An exposed phenylalanine sat on a strand of the target, regulator of ribonuclease activity B domain-containing protein. Around it lay several acidic side chains, and nearby was a helix bearing an arginine. A 79-residue minibinder was edited against this site. All structures and changes in binding came from computation, not experiment.

Target sequence: MTIDFPNDENGDVLRRMQAAGDDLSQPRDIDFSLLFPDEGTAETFSAMMDAEGYEVELGPWEAQSDDDANTGKWDVTVTRHMVPDHAAITQFEKELSGIAMPFGGRNDGWGCFEVSAESEDLS

Starting binder: SREIQVREGRPRFPNGAIFRAADGRTLTAAEVRRLLDTDPDVRVREIIEIDGRTVRPEYLVFYRGRVYPATYTYKRSRQ

Predicted complex (target, then binder):
Amino acid sequence: MTIDFPNDENGDVLRRMQAAGDDLSQPRDIDFSLLFPDEGTAETFSAMMDAEGYEVELGPWEAQSDDDANTGKWDVTVTRHMVPDHAAITQFEKELSGIAMPFGGRNDGWGCFEVSAESEDLS
Amino acid sequence: SREIQVREGRPRFPNGAIFRAADGRTLTAAEVRRLLDTDPDVRVREIIEIDGRTVRPEYLVFYRGRVYPATYTYKRSRQ
């Protein structure tokens, strides 16, 4: 992959993945995380996304130590199988944020398994 | 101690997954599939619950006394 990524947080993550040997041309499941102020708002958002056909999971935020301001909030993860293209990831984050905002939800990042070019696909 | 639930049967790690042990040794997904075919002591575990809570699946390869988790990268939102 030879494309310069923008100098933003998403670009930094993609550069790190590529430097570690990830083949960014390969689709994989990408987990987009959002935080909601309570169970009810998280459930409403999750039901909407599930009705649209997205893979979604929710659960209470598990506090880490050290002043976790998110205690009492609920985590929702929307999973999408896609190539980790910078523009596509950034656009989906914005779309999710717009849908979540009326319910008090906000983006909390994304993650995925790293994938090498030496895959063997038998499916 | 923690209560961990694992999925029985066929773990479905990504075809290109990269497995790294704590000491820096690695296995590719292709190497793991070959090991599963040739070495009866190799195991792959897919962990789907911890302490009764559903979690993002974690994939662990157990080989020659080492544990190799599949590598996961995460962007965290700034707060």

In the starting model, the binder's sixth strand paired with target W110 to E114 through backbone hydrogen bonds, and binder P14, Y59, A70 and Y72 gathered around that phenylalanine, F113. Each variant was made from, and compared with, the best design so far, called the reference.

## Variant 1: L60E and P69R

On this prediction, L60E with P69R would make binding much stronger. Neither position, on the binder's fifth and sixth strands, touched the target steadily before or after. The whole binder shifted, however: its R12 formed a salt bridge with target E62, while its G16 and I18 lost contacts around target S116. The benefit may have come from this repositioning, and could not be assigned to either edit alone. This variant became the reference.

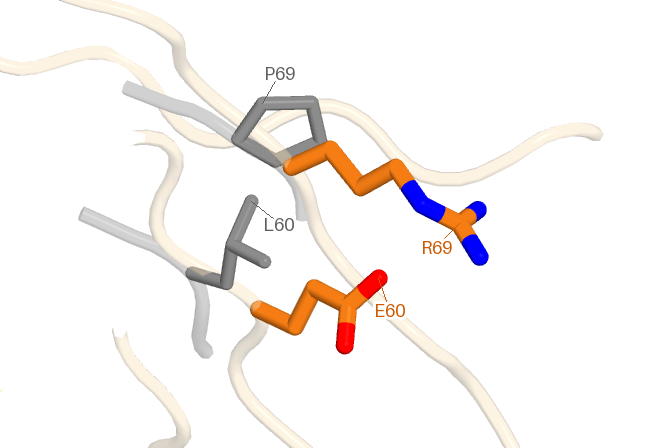
L60E and P69R, with the old binder laid onto the new pose and no target residue near enough to draw; close-ups show old side chains in gray, new ones in orange and target residues in blue. Dashes in these pictures mark polar contacts in a single prediction; the description keeps to bonds found in a majority of the models.

## Variant 2: T71F and Y74I

Next, T71F and Y74I were examined together, and predicted binding was greatly diminished. Both lay on the pairing strand, where T71 had packed against target E114 and bonded to its backbone, while Y74 only grazed target V13, W110 and G111. The variant had no reliable docked structure, so the cause remained open. Both edits were dropped.

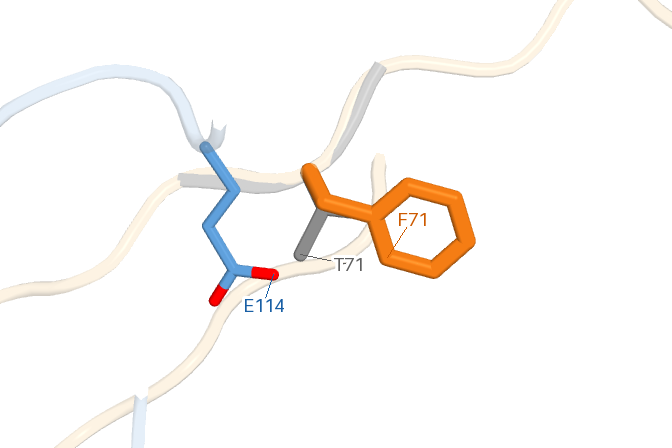
T71F beside target E114.

## Variant 3: E49H and Y72D

With E49H and Y72D present, modelled binding appeared far weaker. Binder E49, on the fourth strand, had formed a salt bridge with target R16. Binder Y72 had hydrogen-bonded to target D31 and the G111 backbone while lying against G111, C112 and F113. No dependable pose emerged. Losing the ring and placing an acid near D31 plausibly hurt, but the histidine could also have contributed. The reference stood.

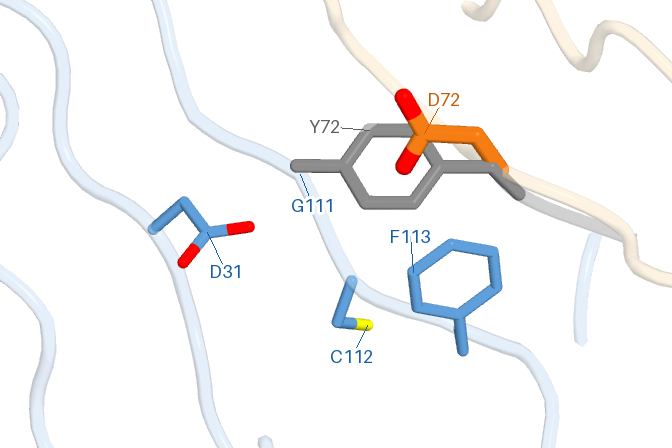
Y72D laid onto the earlier design's pose, with target D31, G111, C112 and F113.

## Variant 4: E49D

The E49D mutant was expected to bind about as well as the reference. Aspartate, though one carbon shorter, kept the salt bridge with target R16, suggesting that charge mattered more here than reach. The edit was not adopted.

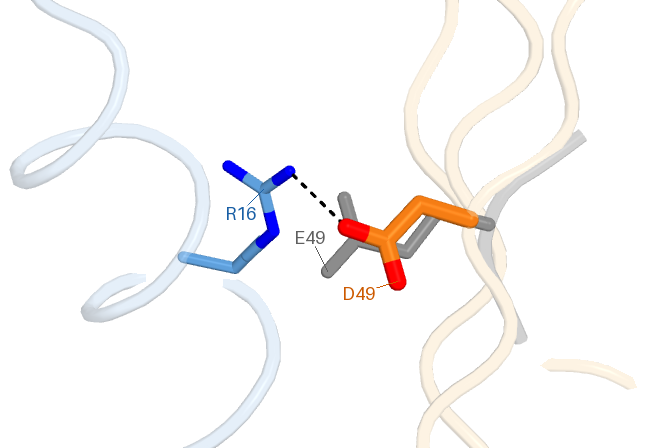
E49D beside target R16.

## Variant 5: R56M

As for R56M, predicted binding suffered. Binder R56, on the fifth strand, had rested against target R16 despite their like charges, and formed a salt bridge with target E114. Methionine packed against target R16 and A20 but could not replace the bridge, and binder T73 also lost its hydrogen bond to E114. Those polar contacts were apparently worth more than relief from repulsion, and arginine stayed.

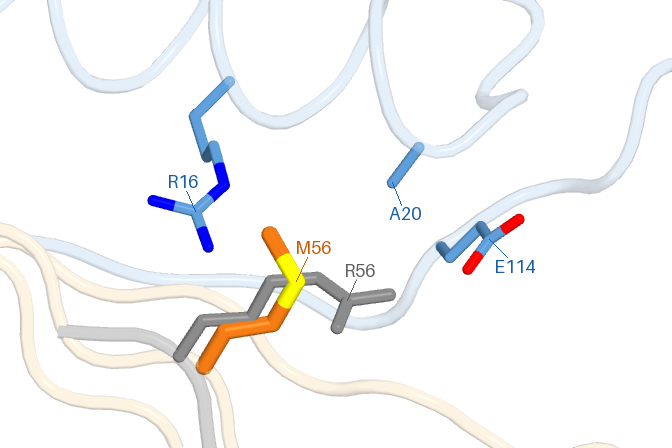
R56M with target R16, A20 and E114.

## Variant 6: E49R

Per the model, E49R probably lowered affinity. Reversing the charge removed this position's salt bridge with target R16, and the arginine found no lasting partner. Binder D51 paired with R16 instead, evidently without making up the loss. The edit was discarded.

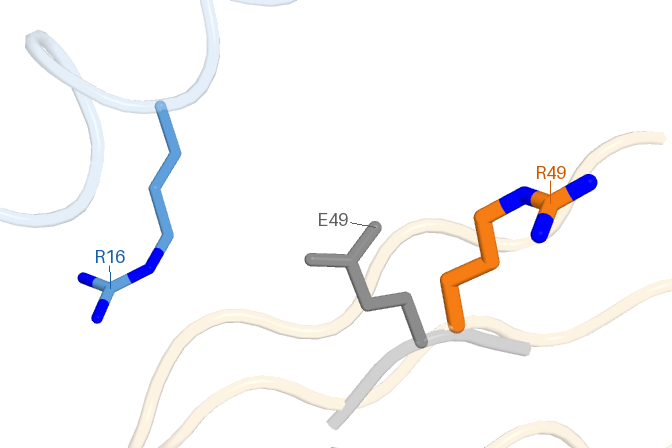
E49R near target R16.

## Variant 7: T73M

T73M was predicted to make binding weaker. On the pairing strand, methionine preserved the backbone bond to target C112 and the packing on target M17, but lacked a hydroxyl for target E114. It also reached target R16, which exchanged binder E49 and R56 for D51. A small polar side chain seemed to fit this spot better, so threonine remained.

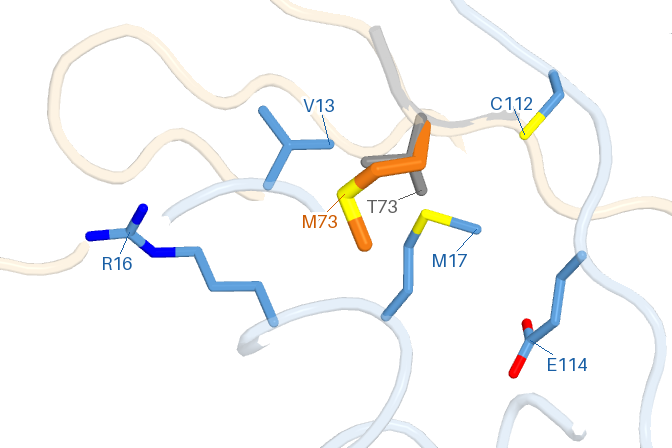
T73M among target V13, R16, M17, C112 and E114.

## Variant 8: Y74I and R78W

When Y74I was examined with R78W, computed binding was sharply diminished. Isoleucine, like the tyrosine before it, merely brushed target W110 and G111. In the binder's tail, tryptophan gave up the salt bridge from R78 to target E9 and scarcely reached target D108. Binder T54 and R56 also lost packing on target V13 and R16, respectively. Y74I had now appeared in two much poorer variants, though never alone. Neither edit was kept.

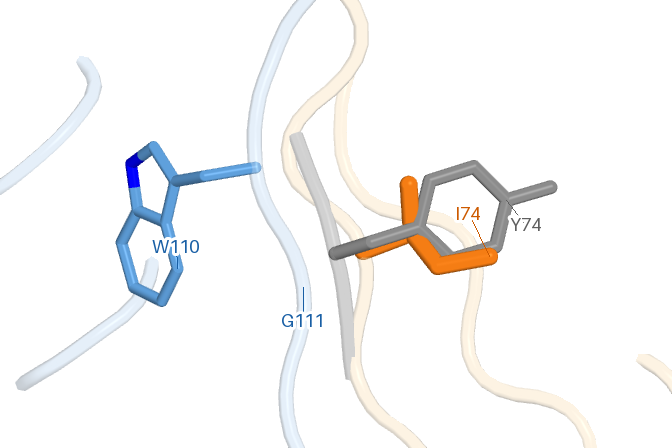
Y74I beside target W110 and G111.

## Variant 9: P57V

In the presence of P57V, modelled binding appeared enhanced. Neither residue at this fifth-strand position made steady contact with the target, and the only gain was binder K75 packing on target G109. The contacts explained little. Valine favors strands and restores the backbone NH that proline lacks, so it may have steadied the binder's sheet. This variant became the reference.

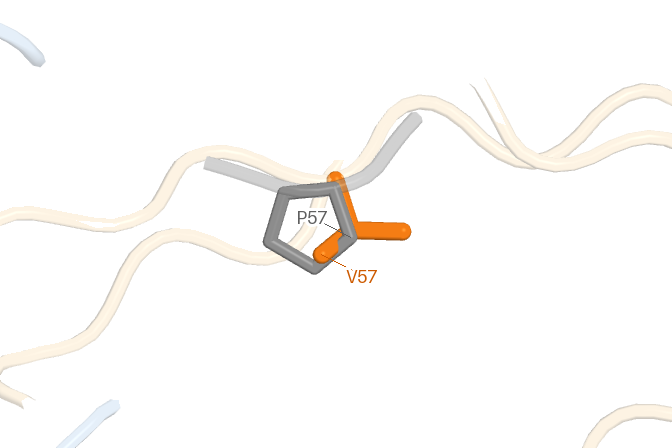
P57V, with no target residue close enough to draw.

## Variant 10: E49Q

The E49Q mutant was predicted to bind less avidly than the reference. Glutamine is close to glutamate in size but uncharged, and the salt bridge with target R16 dwindled to a glancing contact. Together with the aspartate and arginine results, this pointed to a need for negative charge. Glutamate was retained.

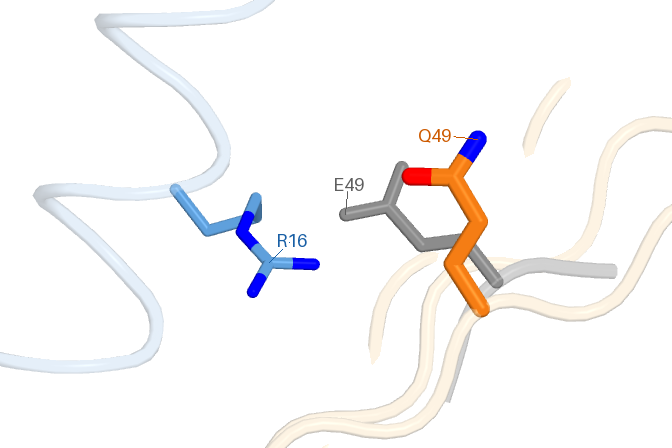
E49Q near target R16.

## Variant 11: K75A and S77A

With K75A and S77A, predicted binding suffered badly. Binder K75, on the pairing strand, had packed against target E9, V13, G109 and W110, hydrogen-bonded to N10 and formed a salt bridge with E93. Alanine kept only the backbone bond to W110. In the binder's tail, S77A reduced a hydrogen bond with target D108 to simple packing. The lysine seemed the larger loss, although the effects were not separated. Both edits were rejected.

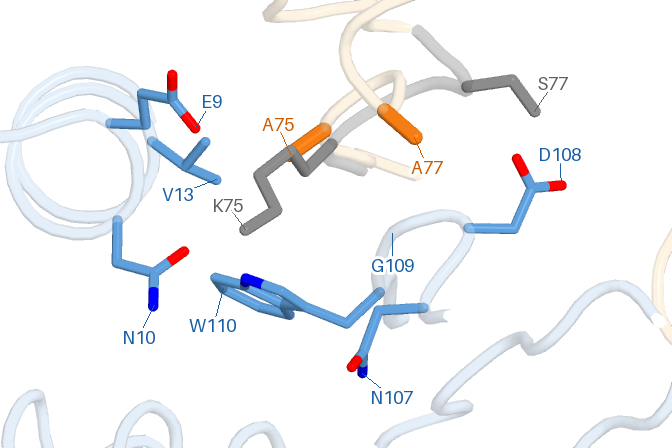
K75A and S77A with target E9, N10, V13, N107, D108, G109 and W110.

## Variant 12: K75D

According to the model, K75D probably lowered affinity a great deal. Aspartate kept the backbone bond to target W110 and touched V13, but lost the links to N10 and E93 and brought negative charge close to target E9. Binder E49 also lost its bridge to target R16. This single edit supported the inference that the acidic niche suited a long, positive side chain, and lysine stayed.

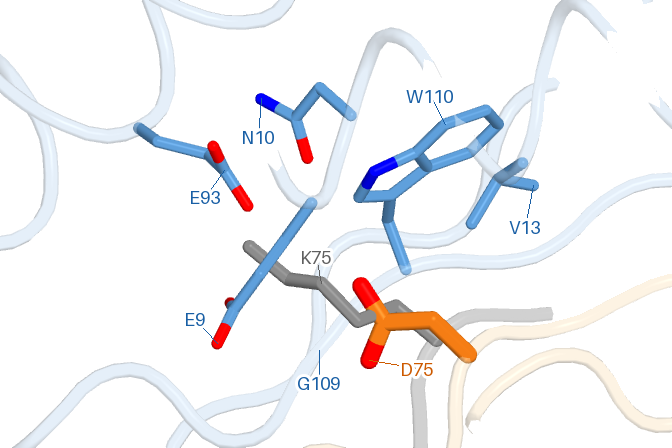
K75D among target E9, N10, V13, E93, G109 and W110.

## Variant 13: P14V

On this prediction, P14V would weaken binding. In a binder loop, valine still packed on target F113, as proline had, and also touched target D31. Binder N15 and Y59 gained contacts as well, while R56 lost its packing on target R16. The contacts gave no clear explanation; proline's rigidity may have held the loop in shape. The reference was unchanged.

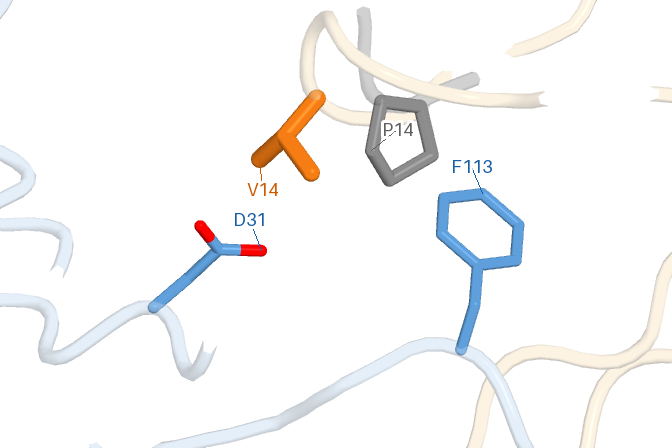
P14V beside target D31 and F113.

## Variant 14: Y72E

Y72E was examined next, and predicted binding was diminished. Glutamate still touched target F113 but lost the tyrosine's hydrogen bonds to target D31 and G111 and its packing on G111 and C112. As the earlier aspartate had hinted, an acid seemed a poor substitute for a broad ring tipped with a hydrogen-bond donor. Tyrosine was kept.

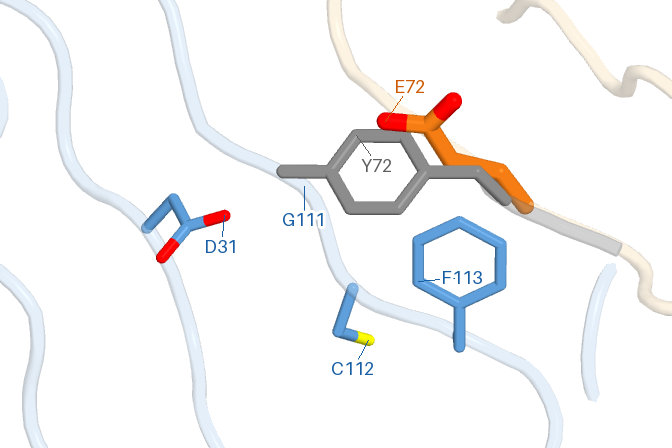
Y72E with target D31, G111, C112 and F113.

## Variant 15: R78K

With R78K, modelled binding appeared essentially unaffected, although lysine made no steady contact in place of the salt bridge to target E9. That bridge therefore seemed dispensable, at least while the tail stayed positive, and its loss alone was unlikely to explain the result for Y74I with R78W. The edit was not carried forward.

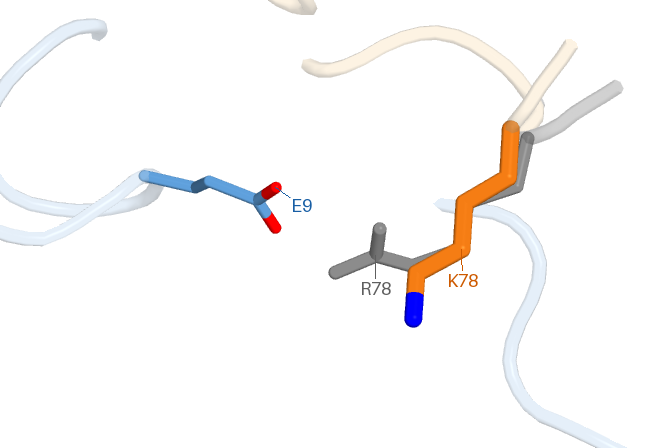
R78K near target E9.

## Variant 16: R12I and R53E

The mutant bearing R12I and R53E was expected to bind far less avidly than the reference. These binder loop arginines had formed salt bridges with target E62 and E9, respectively. Isoleucine lost contact with the target, while glutamate remained against E9, now charge against like charge. Either change could have accounted for the decline, and neither was kept.

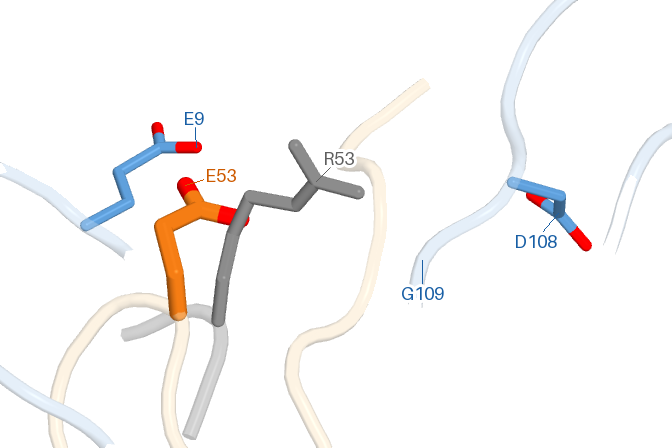
R53E with target E9, D108 and G109.

## The resulting design

The best design was variant 9, carrying P57V, L60E and P69R. It had a confidently modelled interface and was predicted to bind far better than the start, although none of its edited residues touched the target steadily.

Final binder: SREIQVREGRPRFPNGAIFRAADGRTLTAAEVRRLLDTDPDVRVREIIEIDGRTVRVEYEVFYRGRVYRATYTYKRSRQ

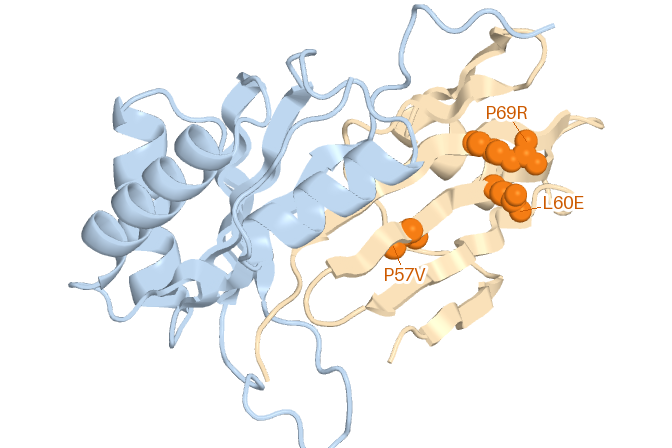
The whole final complex, with the target pale blue, the binder pale orange and side chains that differ from the start as orange spheres.

## What the target wanted

The predictions favored a binder strand paired with target W110 to E114. On it, they favored tyrosine at 72 between target D31 and F113, a small hydroxyl-bearing residue at 73 for target E114, and lysine at 75 reaching target N10 and E93. Around it, they preferred an acid of either length at binder 49 for target R16, arginine at 56 for target E114 and proline at 14 against target F113. Valine at 57 and the E60 and R69 pair appeared to help indirectly. Paired edits gave weaker support for retaining binder R12, R53, T71, Y74 and S77, while position 78 tolerated lysine.

The changes to avoid, on these predictions, were acids at binder 72 or 75, loss of negative charge at 49, and hydrophobic replacements for the polar side chains serving target E114.